Minibinder variants against Bacillus subtilis YerC

The starting design was a 92-residue minibinder that lay with its second and third helices against a mostly helical patch of YerC, an uncharacterized protein from Bacillus subtilis. All structures and binding effects were computed rather than measured.

Target sequence: MQIDKLRGKELDQLFNSILSLKDLEECYRFFDDLCTINEIQSLAQRLEVARMLREGNTYHKIETETGASTATISRVKRCLNYGNDAYEMALDRVKETETESSSK

Starting design: SNLTPEQEKKLALINKIIAIYKKLGKKYLPGKGKEIQEEADVMEEILRELMLEGESKSQIISAAIDIVEEFAIDYNEPQLAEDFTKEARKLQ

In silico complex, binder last:
């Protein structure tokens, strides 16, 4: 993984802080304090692009609905094809949580 | 193939774009042949989809430039992106 060159105490602290968040409200509070609005929007956009690519949507539809550039779509597509399977893992877990909540 | 003459011209453009990218990738990133090929495959897929959606020659070139810029950032090779942009603009 390219991130291996950044492994260390500071990055571990960041990820352990994220892992400690208890619910969606704590996520909103944490990322609002940590990030700029543009950074939050960029992260959310990449995840939505990944979700739409997995569903087989056209690149035009993805650009229109998310506002993502072709370069952003390319970056996400490369991760889906040749990455660490993290988009699939996270999206599958989120989808399963939503299904369980709806089945109540 | 059921490509229109316009689509055939854009396909030829895409092939030139990919060839330029691979040549410059080999020049600036020796030993990264796998990563260069993986990016070439992804870029070709995207540019072909833009062609099928009716994007202009100029839009296809601009998308390629943006894609190569992001790839160059990942490998800290700004010269790759600069040389690619220069060569890609000659295709307009």
């Amino acid at each position: 993984m390219q991130i291996d060159k950044l492994r260390g105490k500071e990055l571990d602290q960041l990820f352990n802080s994220i892992l400690s968040l208890k619910d969606l409200e704590e996520c909103y509070r944490f990322f609002d304090d940590l990030c700029t609005i543009n950074e939050i929007q960029s992260l959310a956009q990449r995840l939505e692009v990944a979700r739409m690519l997995r569903e087989g949507n056209t690149y035009h539809k993805i650009e229109t609905e998310t506002g993502a550039s072709t370069a952003t779509i390319s970056r996400v597509k490369r991760c889906l094809n040749y990455g660490n399977d993290a988009y699939e893992m996270a999206l599958d877990r989120v989808k399963e949580t939503e299904t369980e909540s709806s089945s109540k | 193939s059921n490509l229109t003459p316009e689509q055939e011209k854009k396909l030829a453009l895409i092939n030139k774009i990919i060839a330029i990218y691979k040549k410059l990738g080999k020049k600036y990133l020796p030993g990264k042949g796998k990563e260069i090929q993986e990016e070439a495959d992804v870029m070709e897929e995207i540019l072909r989809e833009l062609m099928l959606e009716g994007e202009s020659k100029s839009q296809i070139i601009s998308a390629a430039i943006d894609i190569v810029e992001e790839f160059a950032i990942d490998y800290n090779e700004p010269q790759l992106a600069e040389d690619f942009t220069k060569e890609a603009r000659k295709l307009q």

On binder helix 2, Glu38 rested on target Tyr82, Val42 on target Lys77, Arg78 and Tyr82, Ile46 on target Tyr59 and Ser74, and Glu49 on target Tyr59. Binder Glu53 hydrogen-bonded to the target backbone at Tyr59 and His60. On helix 3, binder Ala63, Ile67 and Phe71 met target Thr70, Ser74 and Arg78, respectively. Salt bridges joined binder Glu39 to target Arg78, binder Glu45 to target Lys77, and binder Glu70 and Asp74 to target Arg75. Every replacement below was made in the binder, on the best design so far.

In trial 1, Glu38Gln was compared with the starting design, and its predicted binding was judged equivalent. Glutamine lay against target Tyr82 as glutamate had, suggesting that this contact did not need a negative charge. The replacement was not kept.

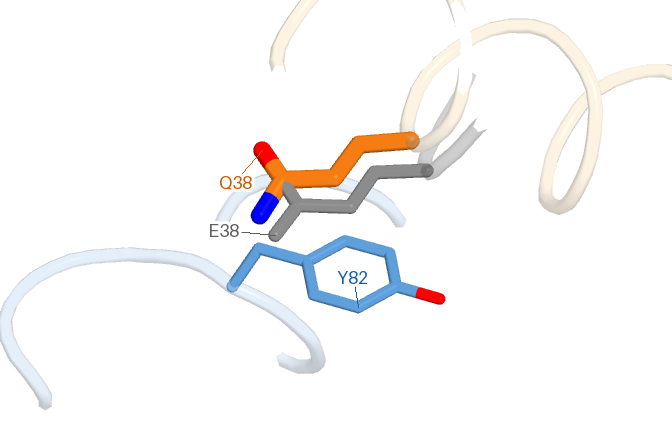
Glu38Gln beside target Tyr82, with the old side chain in gray, the new one in orange and the target in blue. Each close-up shows one of several predicted models, with close polar atoms joined by dashes; a bond that most other predictions lack is treated as absent in the text.

In trial 2, modelled binding after Glu45Asp remained comparable. The shorter acid lost the salt bridge to target Lys77 and only grazed that residue and Tyr59, and binder Glu70 lost its bridge to target Arg75. New packing by binder Val42 and Ile46 may have compensated. Glu45 stayed.

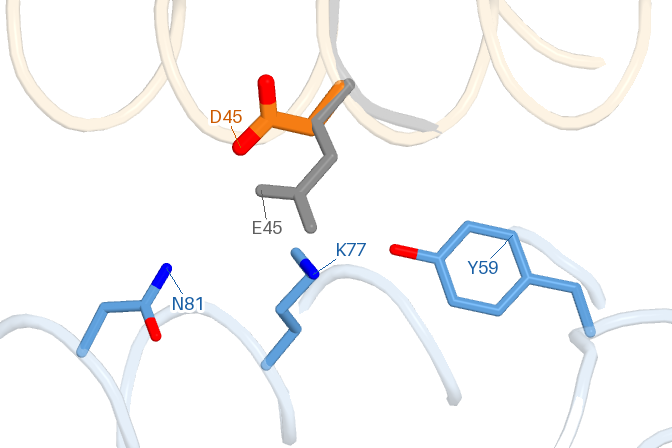
Glu45Asp with target Tyr59, Lys77 and Asn81.

Trial 3, Ile67Ser, amounted to a predicted downgrade in binding. Isoleucine had rested against target Ser74, and the serine variant could not be placed reliably on the target. A small polar group probably could not supply the same nonpolar packing, and it was set aside.

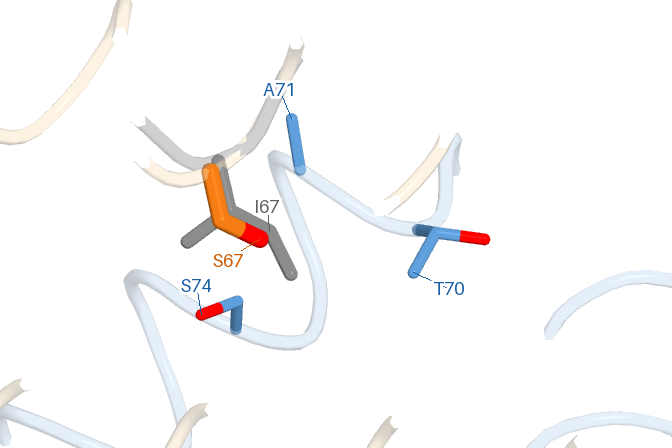
Ile67Ser with target Thr70, Ala71 and Ser74.

With Glu49Ile in trial 4, predicted affinity was retained. Isoleucine took over the contact with target Tyr59, whose ring seemed to accept the carbons of either side chain. The starting design remained the best so far.

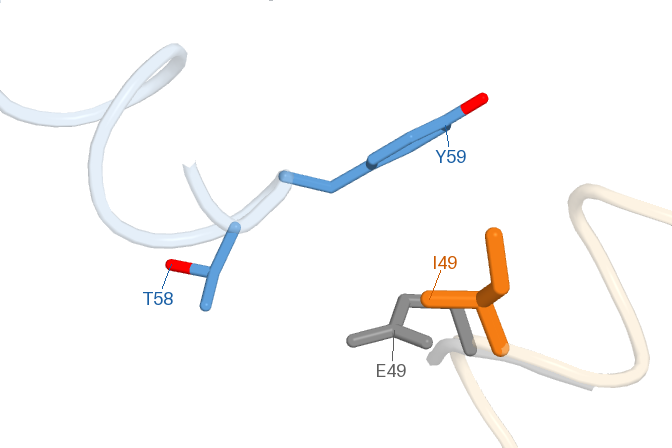
Glu49Ile with target Thr58 and Tyr59.

When the binder underwent Asp41Ile/Val42Phe in trial 5, the complex was expected to form less readily. Binder Asp41 had only brushed target Tyr82, whereas Val42 had sat among target Lys77, Arg78 and Tyr82. Phenylalanine may have been too large there, but no dependable pose emerged and the two effects could not be separated. Both were dropped.

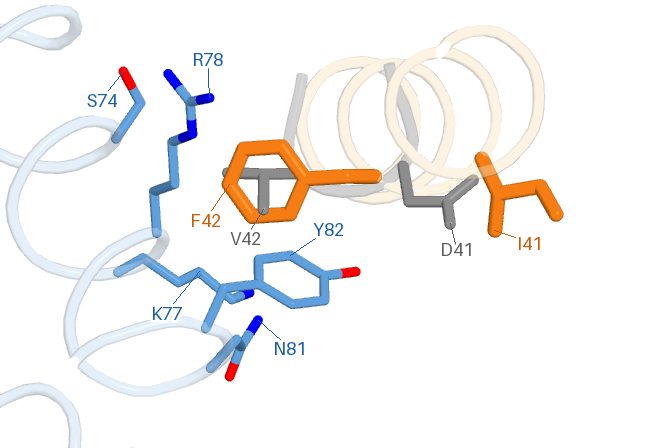
Asp41Ile/Val42Phe with target Ser74, Lys77, Arg78, Asn81 and Tyr82.

The Glu53Leu mutant of trial 6 was predicted to bind slightly less avidly than the best design so far. Leucine still touched target His60 but could not make glutamate's hydrogen bonds to the target backbone. Binder Glu49 picked up a bond to the backbone of target Tyr59, perhaps softening the loss. Leucine was not kept.

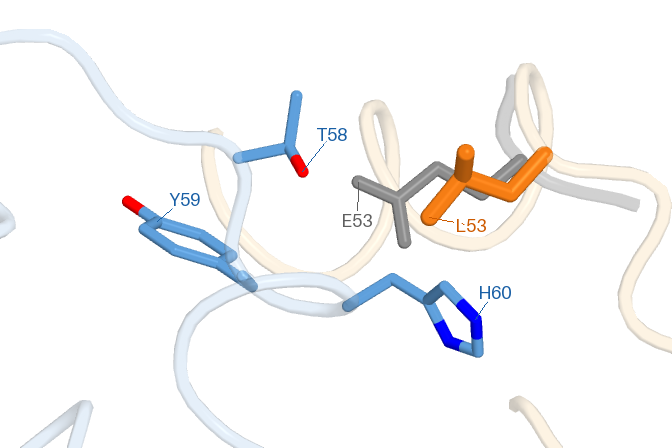
Glu53Leu with target Thr58, Tyr59 and His60.

In trial 7, Ala63Ser was assessed, and its computed binding was judged slightly better. Both small side chains sat against target Thr70, and the hydroxyl formed no new hydrogen bond to the target, so the contacts did not explain the gain. Ser63 was carried forward.

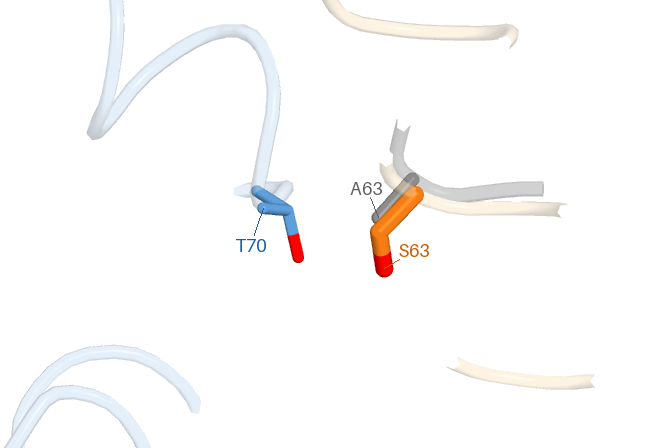
Ala63Ser with target Thr70.

In trial 8, predicted binding after Val42Phe/Ile46Trp deteriorated sharply. The original side chains, a helical turn apart, had together covered target Tyr59, Ser74, Lys77, Arg78 and Tyr82. Two large rings plausibly crowded this central stretch, although the variant's placement was too uncertain to show it. The pair was discarded.

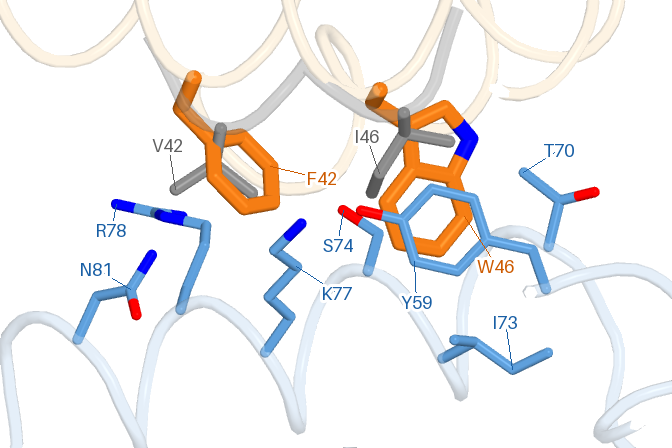
Val42Phe/Ile46Trp with target residues including Tyr59, Ile73, Ser74, Lys77 and Arg78.

Trial 9, Glu38Gln/Leu50Tyr, counted as an upgrade to modelled binding. Binder Leu50 had made no consistent target contact. Tyrosine reached target Tyr59, His60 and Thr70 and hydrogen-bonded to target Glu63 and Thr70, its ring and hydroxyl suiting a patch both aromatic and polar. Binder Gln38 stayed on target Tyr82. Because Glu38Gln alone had been neutral, the tyrosine probably supplied the gain. Both were carried forward.

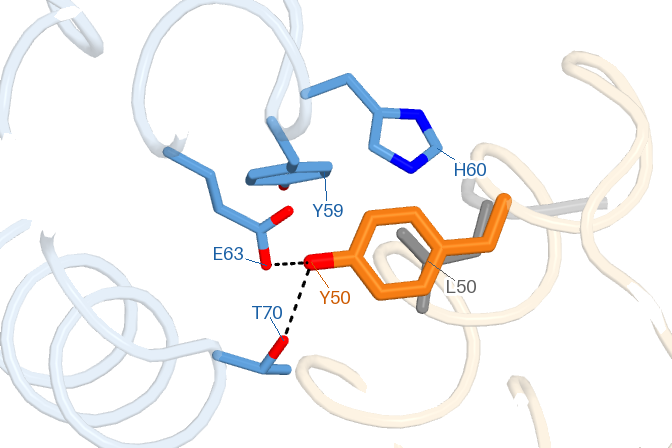
Leu50Tyr with target Tyr59, His60, Glu63 and Thr70.

With Gln38Lys in trial 10, predicted affinity diminished. Lysine still lay on target Tyr82, but contacts shifted elsewhere: some formed, while binder Glu45 lost a hydrogen bond to target Tyr59 and binder Ser63 left target Thr70. Since acidic and neutral residues had fared alike here, a positive charge may have been unwelcome near target Lys77 and Arg78. Binder Gln38 stayed.

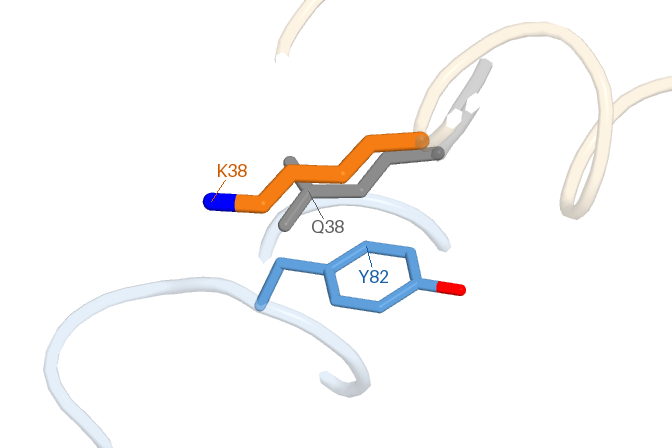
Gln38Lys with target Tyr82.

When the binder underwent Glu55Tyr in trial 11, the complex was expected to form more readily. From the loop between the two interface helices, glutamate had touched and hydrogen-bonded to target His60. Tyrosine kept both interactions and added a hydrogen bond to target Glu63, which binder Tyr50 gave up. The benefit may have come from a broader ring against the histidine, or from removing an acid near an acidic target residue. Tyr55 was kept.

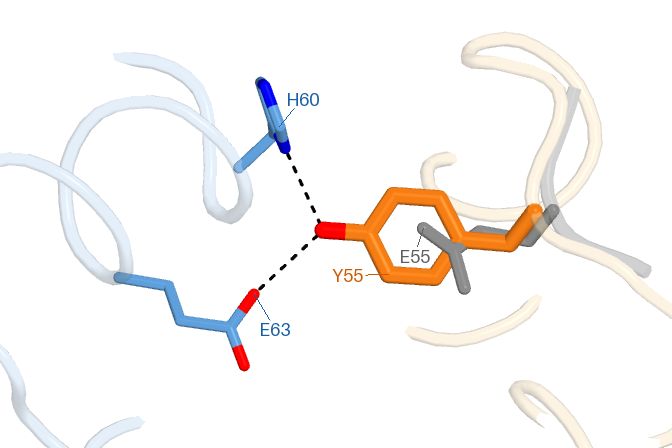
Glu55Tyr with target His60 and Glu63.

The Tyr75Leu mutant of trial 12 was predicted to bind much as the best design so far did. Either side chain only skimmed target Gln2, consistent with a position at the rim of the interface. The replacement was not adopted.

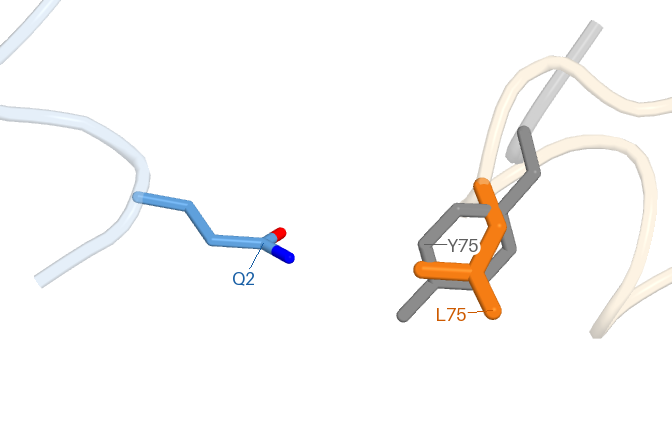
Tyr75Leu with target Gln2.

In trial 13, Asp66Ser/Phe71Leu was weighed against the best design so far, and its predicted binding was judged better. Binder position 66 hardly met target Ala71 before or after. Binder Phe71 by then had no stable target contact, and leucine just reached target Arg78. That arginine lost its salt bridges to binder Glu39 and Asp74, and Glu39 packed against it instead, also losing a hydrogen bond to target Ser74. These contacts did not account for the gain, and neither replacement could be credited alone. Both were carried forward.

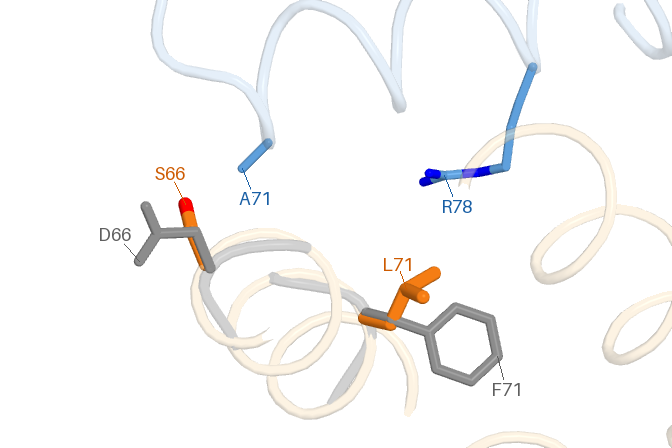
Asp66Ser/Phe71Leu with target Ala71 and Arg78.

In trial 14, computed binding after Ser63Ala remained comparable. The return to alanine preserved the contact with target Thr70, implying that serine's earlier advantage was marginal or depended on its surroundings. Ser63 stayed in the binder.

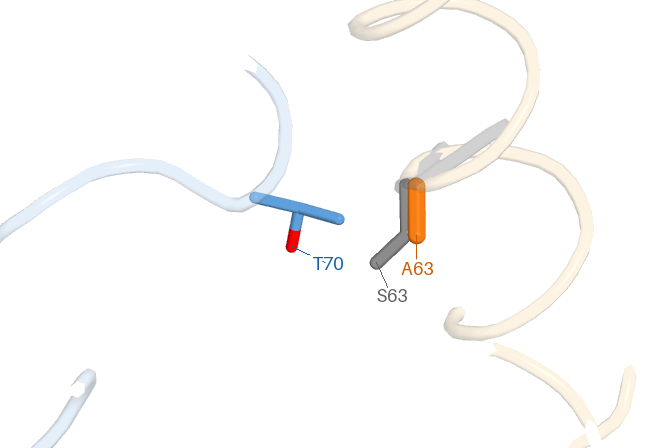
Ser63Ala with target Thr70.

Trial 15, Asp74Glu, read as neutral for predicted binding. The longer acid bridged to target Arg78 as well as Arg75, but binder Val42, Ile46 and Glu70 each lost some packing, which may have offset the added salt bridge. Asp74 was retained.

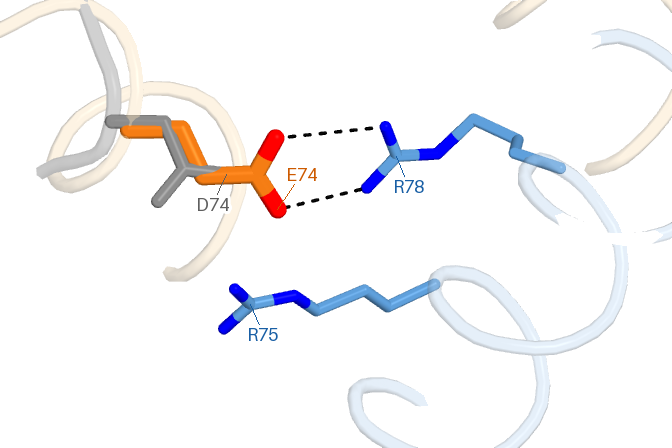
Asp74Glu with target Arg75 and Arg78.

With Glu53Val in trial 16, predicted affinity improved slightly. By this stage the glutamate only rested on target His60, without its original backbone hydrogen bonds, and valine kept that contact. A nonpolar residue may therefore have cost less than in the leucine trial, though valine's smaller size could also have mattered. Val53 was kept.

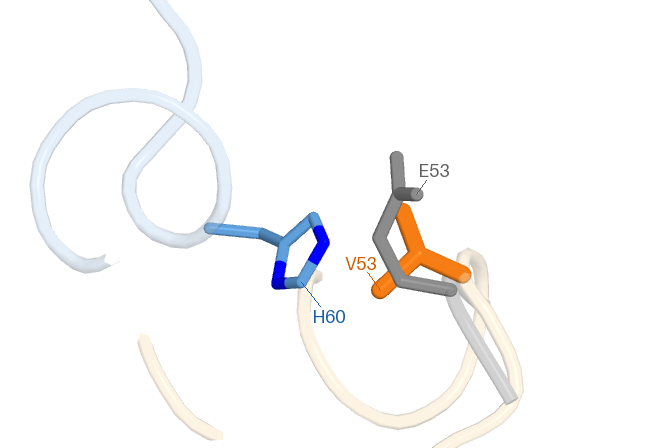
Glu53Val with target His60.

The best design overall carried Glu38Gln/Leu50Tyr/Glu53Val/Glu55Tyr/Ala63Ser/Asp66Ser/Phe71Leu. Its predicted binding was far better than that of the start, and its interface was modelled with confidence.

Final design: SNLTPEQEKKLALINKIIAIYKKLGKKYLPGKGKEIQQEADVMEEILREYMLVGYSKSQIISSAISIVEELAIDYNEPQLAEDFTKEARKLQ

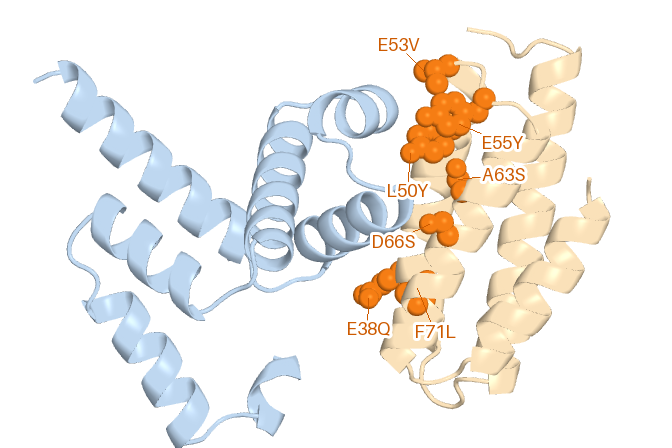
The whole final complex, with the target in pale blue, the binder in pale orange and side chains that differ from the start as orange spheres.

For this target, the predictions favored a core of branched aliphatic side chains, with binder Val42, Ile46 and Ile67 covering target Tyr59 and the helix face from Thr70 to Arg78. Beside it they favored tyrosines at binder positions 50 and 55, offering rings to target Tyr59 and His60 and hydrogen bonds to target Thr70, His60 and Glu63. In that setting, valine had a slight edge at binder position 53, either alanine or serine served at 63, and Ser66 with Leu71 was favored as a pair. Binder Glu70 and Asp74 supplied acids for target Arg75, while binder positions 45, 49 and 75 tolerated the replacements tried. The predictions argued against lysine at binder position 38, serine at 67, and combinations that put bulky aromatics at 42, especially at 42 and 46 together.